Interviewer: The target is an N-acetyltransferase domain-containing protein from Pseudomonas: MLALHTEQLYFRTMVESDWPLFLRLHSEPQTMQFVFGEIAEEQIRKGFDHRLPAWTPQSEHWLCLVVVDKASEQELGVSGFRILSPGHAEVGTLLLPEFQGKGFGTESRRAIIDYAAAIGLESLESTVTDGNIASCKVLEKCGFVFERRVPHAYQIGDQWFDDLIYQLRLT

The starting binder is a nanobody, numbered sequentially along its chain: EVQLVESGGGLVQAGGSLRLSCVASGIIIFNSRMAWYRQPPGNERDWVATIKDFFTDSADSVKGRFTVSRDNAKNTLYLQMNSLEPEDTATYYCWDYLFYIWGQGTLVTVSS

Structure prediction before any mutation:
Amino acid sequence: MLALHTEQLYFRTMVESDWPLFLRLHSEPQTMQFVFGEIAEEQIRKGFDHRLPAWTPQSEHWLCLVVVDKASEQELGVSGFRILSPGHAEVGTLLLPEFQGKGFGTESRRAIIDYAAAIGLESLESTVTDGNIASCKVLEKCGFVFERRVPHAYQIGDQWFDDLIYQLRLT
Amino acid sequence: EVQLVESGGGLVQAGGSLRLSCVASGIIIFNSRMAWYRQPPGNERDWVATIKDFFTDSADSVKGRFTVSRDNAKNTLYLQMNSLEPEDTATYYCWDYLFYIWGQGTLVTVSS
């Protein structure tokens, strides 16, 4: 049983009724400015569906947890990871705009790191679009170290964006 | 140990279609960021299309004609190429952004 919580937050598996939250997270211009621009709802739905099956350490899909504030019971976003190869995972977090910049990202990431270590993972990686200073700061506060830049990683409209790869060793 | 192997290239007439495959081993590509690039003869590699998680995008020159997709059960990335033109002639490579690796490439030749 997944029993993940922090001082202010608890985490639960994402379920079908979380579709409005997932849709909003992937439709916010403020959040998506560093991703693929406009995203068709049917593509977002596919991503949601792929995350609904029960997760185990042998799963290939994302572990996707809803981040909930204990005090208000507000759902802040999603956080989790996916297995890249034995012992190695990629982490990701999306928070609704109104909950960004309040320490929730750092607290959530630390909980995910602790869980990853508890199940025996050896390293974590995270990709951040160059220019996303807030995400970089969260990673650095959590002990991630910048590893490399991927120039021209993707294009939105006629603009190219670089990705920054951060790594954290757990062992 | 991490490898990407492209296949499915060949000779095709203008207006035709072709589906390229990129089989990954040593990594799980489910939801990962991957891309197709192409290198026309005597030129640099150009970006063709990217898939990240469930989102896709493609270069303006191929938009509407090329579709990137992924079969997670087969750990395979695809590029469906329709309405091919002679200027699409190139060696096509798949690319993994996280491990920074290329496949060996597969040649597509489009004749007029």

All structures and binding effects here are computed predictions, not measurements.

The first step combines F30Y, T50V and F99G. The binder's F30 rests against target H50, E60 and H61, while its T50 and F99 graze target A153 and R148. Is it predicted to bind better or worse?

Designer: Neither, it is predicted to be similar, so the starting design remains our template. Y30 keeps the same contacts, V50 has no steady partner and G99 stays marginal. Either aromatic ring seems to suit position 30.

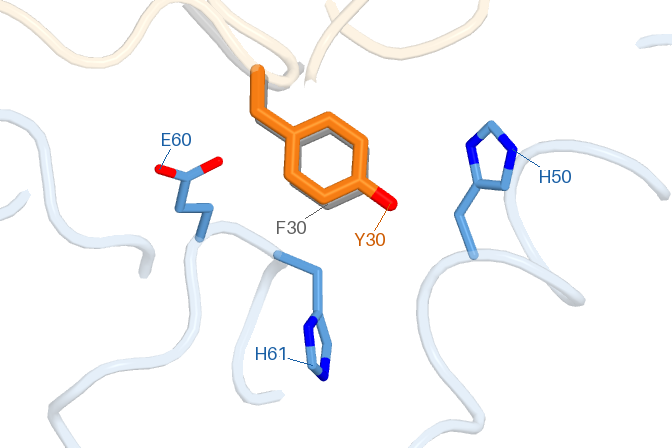
F30Y, with the old side chain gray, the new one orange and target H50, E60 and H61 blue. In every panel, a dashed line is a polar contact in that particular model; the discussion ignores those that don't recur across predictions.

Interviewer: How do you rate D53G? This CDR2 aspartate forms a salt bridge with target R51.

Designer: Harmful, the prediction says, and the template stays. No reliable pose emerges. Glycine removes the charge and may loosen the loop.

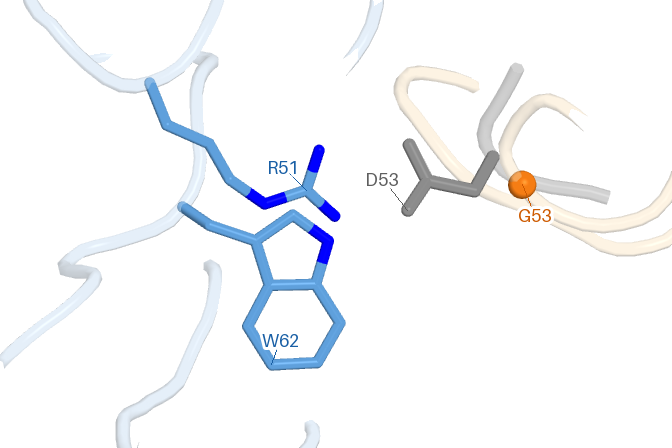
D53G with target R51 and W62.

Interviewer: What is the outcome of F30K, replacing the ring beside target H50, E60 and H61?

Designer: Impaired binding is predicted, so F30 stays. The binder cannot be placed with confidence, but a flexible, charged chain is plausibly a poor substitute for a flat ring.

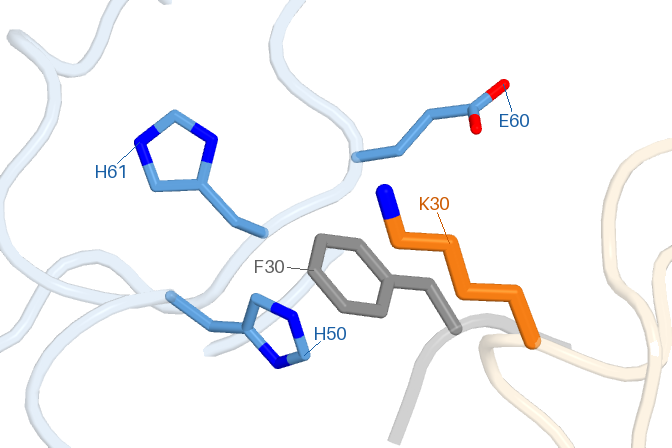
F30K with target H50, E60 and H61.

Interviewer: In CDR3, L98 lies against target L84 and E125, its backbone hydrogen-bonded to R148. Would L98H be expected to raise or lower binding?

Designer: It is expected to raise it, and this becomes the template. H98 hydrogen-bonds to target R82 and E125 and touches L84 and E90. Histidine probably suits this charged patch because it offers polar atoms that leucine lacks.

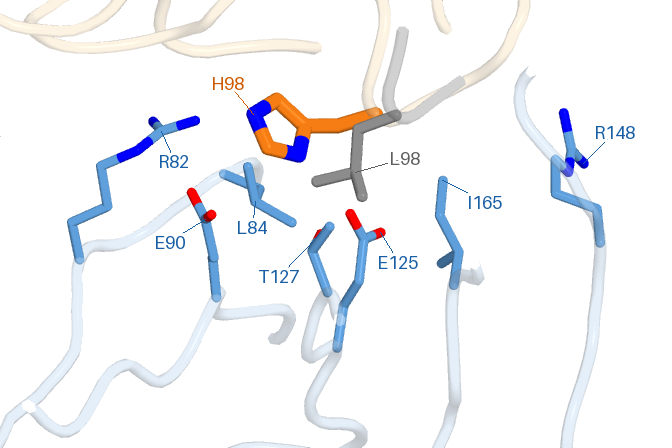
L98H with target R82, L84, E90 and E125.

Interviewer: Better or worse with F54N, Y97V and Y100I? Binder F54 contacts target H26, I39, Q43, I44, K46 and G47. Binder Y97 meets target T127, V150 and I165 and hydrogen-bonds to D163, and Y100 also touches target V150.

Designer: Worse, by prediction, so none is kept. N54 hydrogen-bonds to target H50 and the K46 backbone, but V97 and I100 only brush the surface. Lost aromatic packing may be responsible, though no single mutation can be blamed.

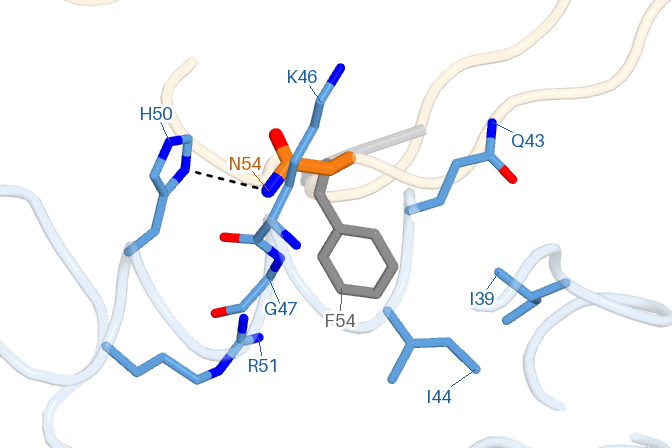
F54N with target Q43, I44, K46, G47 and H50.

Interviewer: How does D53G rate on the current template, where D53 still pairs with target R51?

Designer: Again it is predicted to be harmful, and is dropped. G53 makes no lasting contact. Losses on both backgrounds suggest the salt bridge matters.

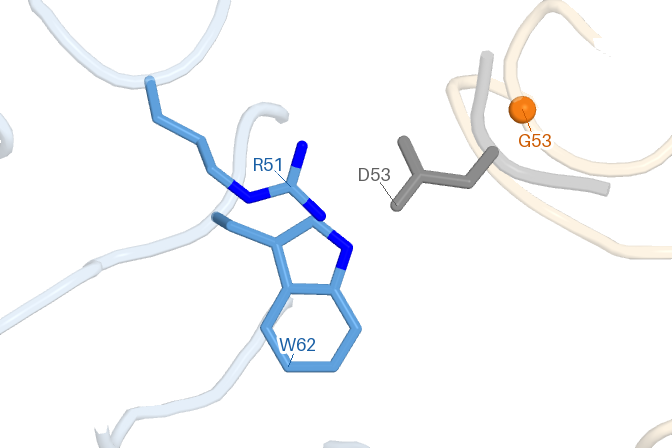
D53G with target R51 and W62.

Interviewer: What comes of I28D, R33K, F54Y and Y97R? Binder I28 touches target E60 and I83, with backbone bonds to R82 and L84. Binder R33 and Y97 both engage target D163, and F54 lies along the target helix around Q43.

Designer: Binding is computed to be impaired, and the template stands. The pose shifts, D28 loses steady contact and K33 only skims target V35 and F36. Y54 hydrogen-bonds to target H50 and R97 pairs with target D163, apparently without compensating. Repulsion between D28 and target E60 could contribute, but the effects cannot be separated.

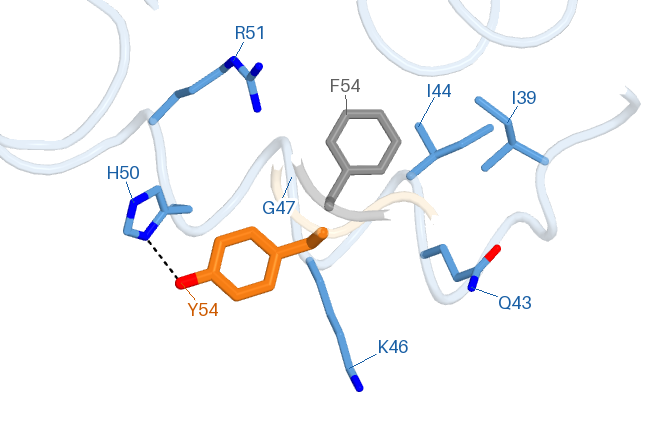
F54Y with target Q43, K46, G47 and H50.

Interviewer: Is Y97F predicted to raise or lower binding? It removes the hydroxyl from the tyrosine bonded to target D163.

Designer: Neither is expected, so the template keeps Y97. F97 settles against target A153 instead, which suggests that hydrogen bond is dispensable.

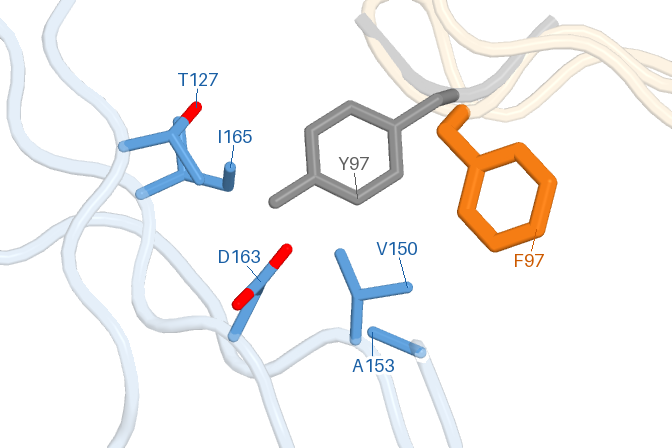
Y97F with target T127, V150, A153 and D163.

Interviewer: And Y97F together with N31R and K52D, better or worse? Binder N31 touches target W62, and K52 touches target F36.

Designer: Better, as modelled, and all three enter the template. In a shifted pose, D52 stays against target F36 and gains a salt bridge with R82. R31 meets target E60 and bonds through its backbone to R82, while F97 keeps the tyrosine's packing. Binder I28 loses contacts, and framework Y37 and W47 gain some. Since Y97F alone looks neutral, the gain probably involves the other mutations, perhaps by offering target R82 an opposite charge.

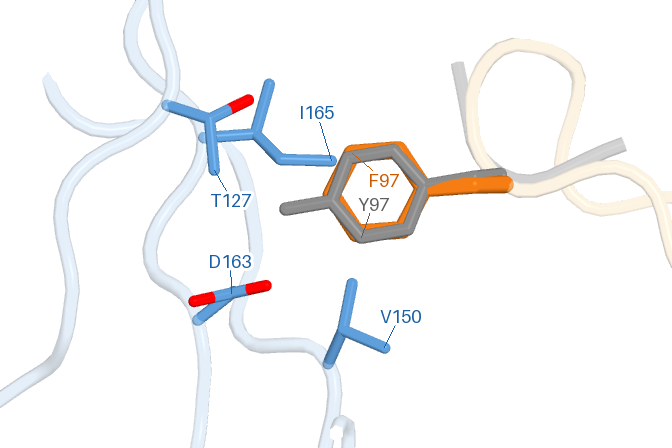
Y97F with target T127, V150, D163 and I165.

Interviewer: Rate T56S, D57R, A59L and F97A. Binder T56 hydrogen-bonds to target Q43, D57 meets target F36 and the G37 backbone, A59 grazes target Q155, and F97 covers target T127, V150, D163 and I165.

Designer: Beneficial, according to the prediction, giving a new template. R57 hydrogen-bonds to the backbones of target F36 and Q155 and reaches I156, and L59 fits against target Q155 and W160. S56 and A97 make little or no contact. Binder R33 trades target D163 for E90 and T127, possibly using room the ring vacates. The longer side chains and this rearrangement may both help, but neither is isolated.

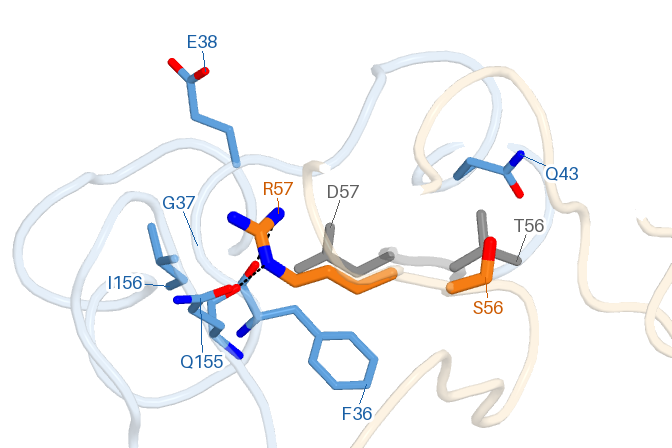
D57R and T56S with target F36, G37, Q43, Q155 and I156.

Interviewer: What follows from R33D? Binder R33 now bonds with target E90 and T127, but also sits near the target's positive R82.

Designer: Severely impaired binding is predicted, with no dependable pose, so R33 stays. Aspartate is much shorter and would probably repel target E90, outweighing any relief near R82.

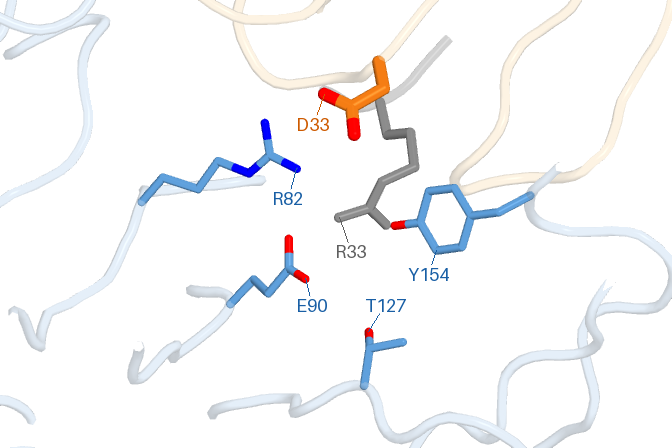
R33D with target R82, E90, T127 and Y154.

Interviewer: Would F30G, F54P, R57N and L59A be expected to raise or lower binding? Binder F30 touches target H50 and E60, and F54 touches target K46, G47 and H50. Binder R57 and L59 span target F36, Q155, I156 and W160.

Designer: They are expected to lower it greatly, and are discarded. G30 disengages, P54 loses target H50, N57 holds only target F36, and A59 scarcely reaches target Q155. Binder R33 also swings back to target D163. Shrinking side chains across several patches probably removes too much packing.

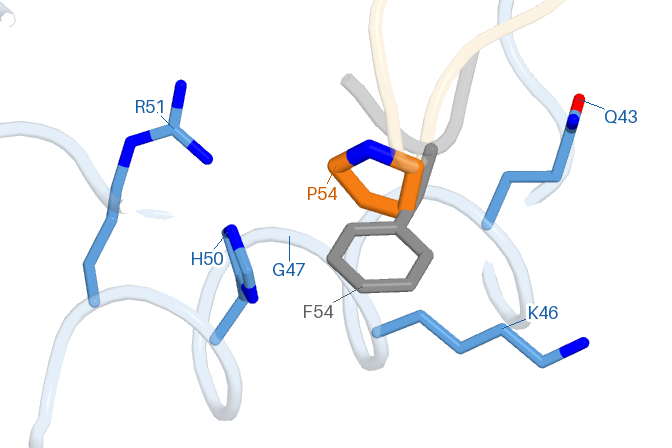
F54P with target K46, G47 and H50.

Interviewer: Better or worse after S56T? The serine only brushes target F36.

Designer: Predicted binding is about the same, so S56 stays. T56 regains the hydrogen bond to target Q43, but contacts elsewhere lapse, including binder Y37's bond to the target H152 backbone. These changes may cancel.

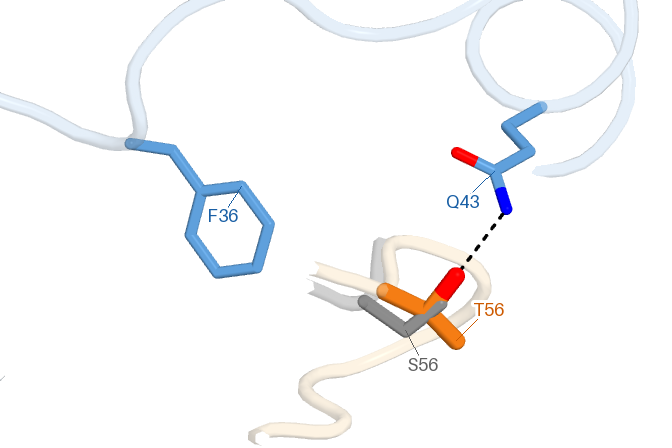
S56T with target F36 and Q43.

Interviewer: How do you rate R57M? The arginine lies on target F36 and I156 and bonds to the F36 and Q155 backbones.

Designer: Neutral, in the prediction, and the template is unchanged. M57 loses those bonds but rests on target F36 and Y154. Length and packing may matter more here than charge.

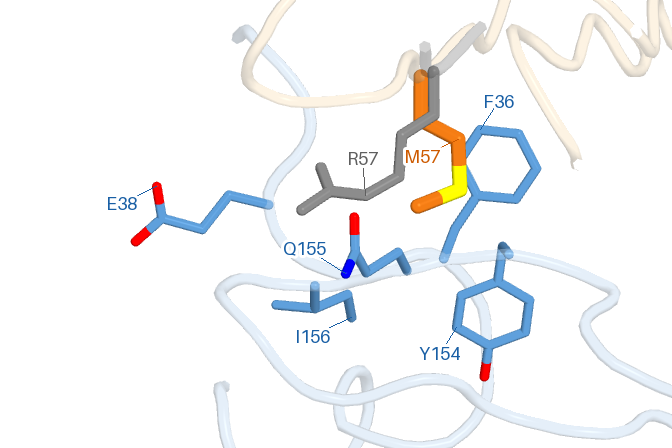
R57M with target F36, Y154, Q155 and I156.

Interviewer: What is the outcome of S32E, D52R, F55Y and R57N? Binder S32 grazes target R82, which D52 pairs with. Binder F55 sits among target H26, F36, I39 and Q43, and R57 links target F36 and Q155.

Designer: Much weaker binding is predicted, so none is carried forward. R52 loses the salt bridge, Y55 leaves target F36 and I39, N57 retains only target F36, and E32 just skims target L84. Binder H98 also loses target E90. A positive charge facing target R82 is a plausible cause, though the other mutations may share responsibility.

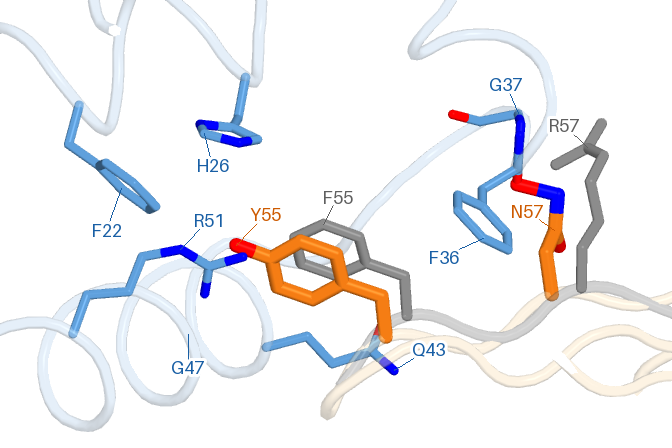
F55Y and R57N with target H26, F36, Q43 and G47.

Interviewer: Which design is best overall?

Designer: The one carrying N31R, K52D, T56S, D57R, A59L, Y97A and L98H, predicted with a confident interface to bind far better than the start: EVQLVESGGGLVQAGGSLRLSCVASGIIIFRSRMAWYRQPPGNERDWVATIDDFFSRSLDSVKGRFTVSRDNAKNTLYLQMNSLEPEDTATYYCWDAHFYIWGQGTLVTVSS

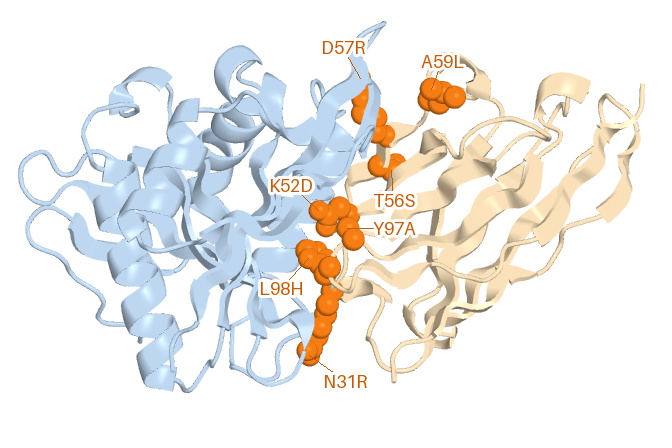
The final complex, with the target pale blue, the binder pale orange and side chains that differ from the start as orange spheres.

Interviewer: What does this target want from a binder?

Designer: The predictions favor polar partners for the target's R82, E90 and E125 cluster: histidine at binder position 98, arginine at 33 and, on evidence from combined mutations only, aspartate at 52. They also favor aspartate at 53, facing target R51, and an aromatic ring at 30, beside target H50.

Less directly, they support phenylalanines at 54 and 55 against the target's helices, a long side chain such as arginine or methionine at 57, and leucine at 59, which joins framework W47 on target Q155 and W160. Position 56 accepts serine or threonine, and 97 needs no ring in the final setting.

They disfavor aspartate at 33, glycine at 53 and lysine at 30, along with combinations that reverse the charge of D52 or shrink several packing side chains at once.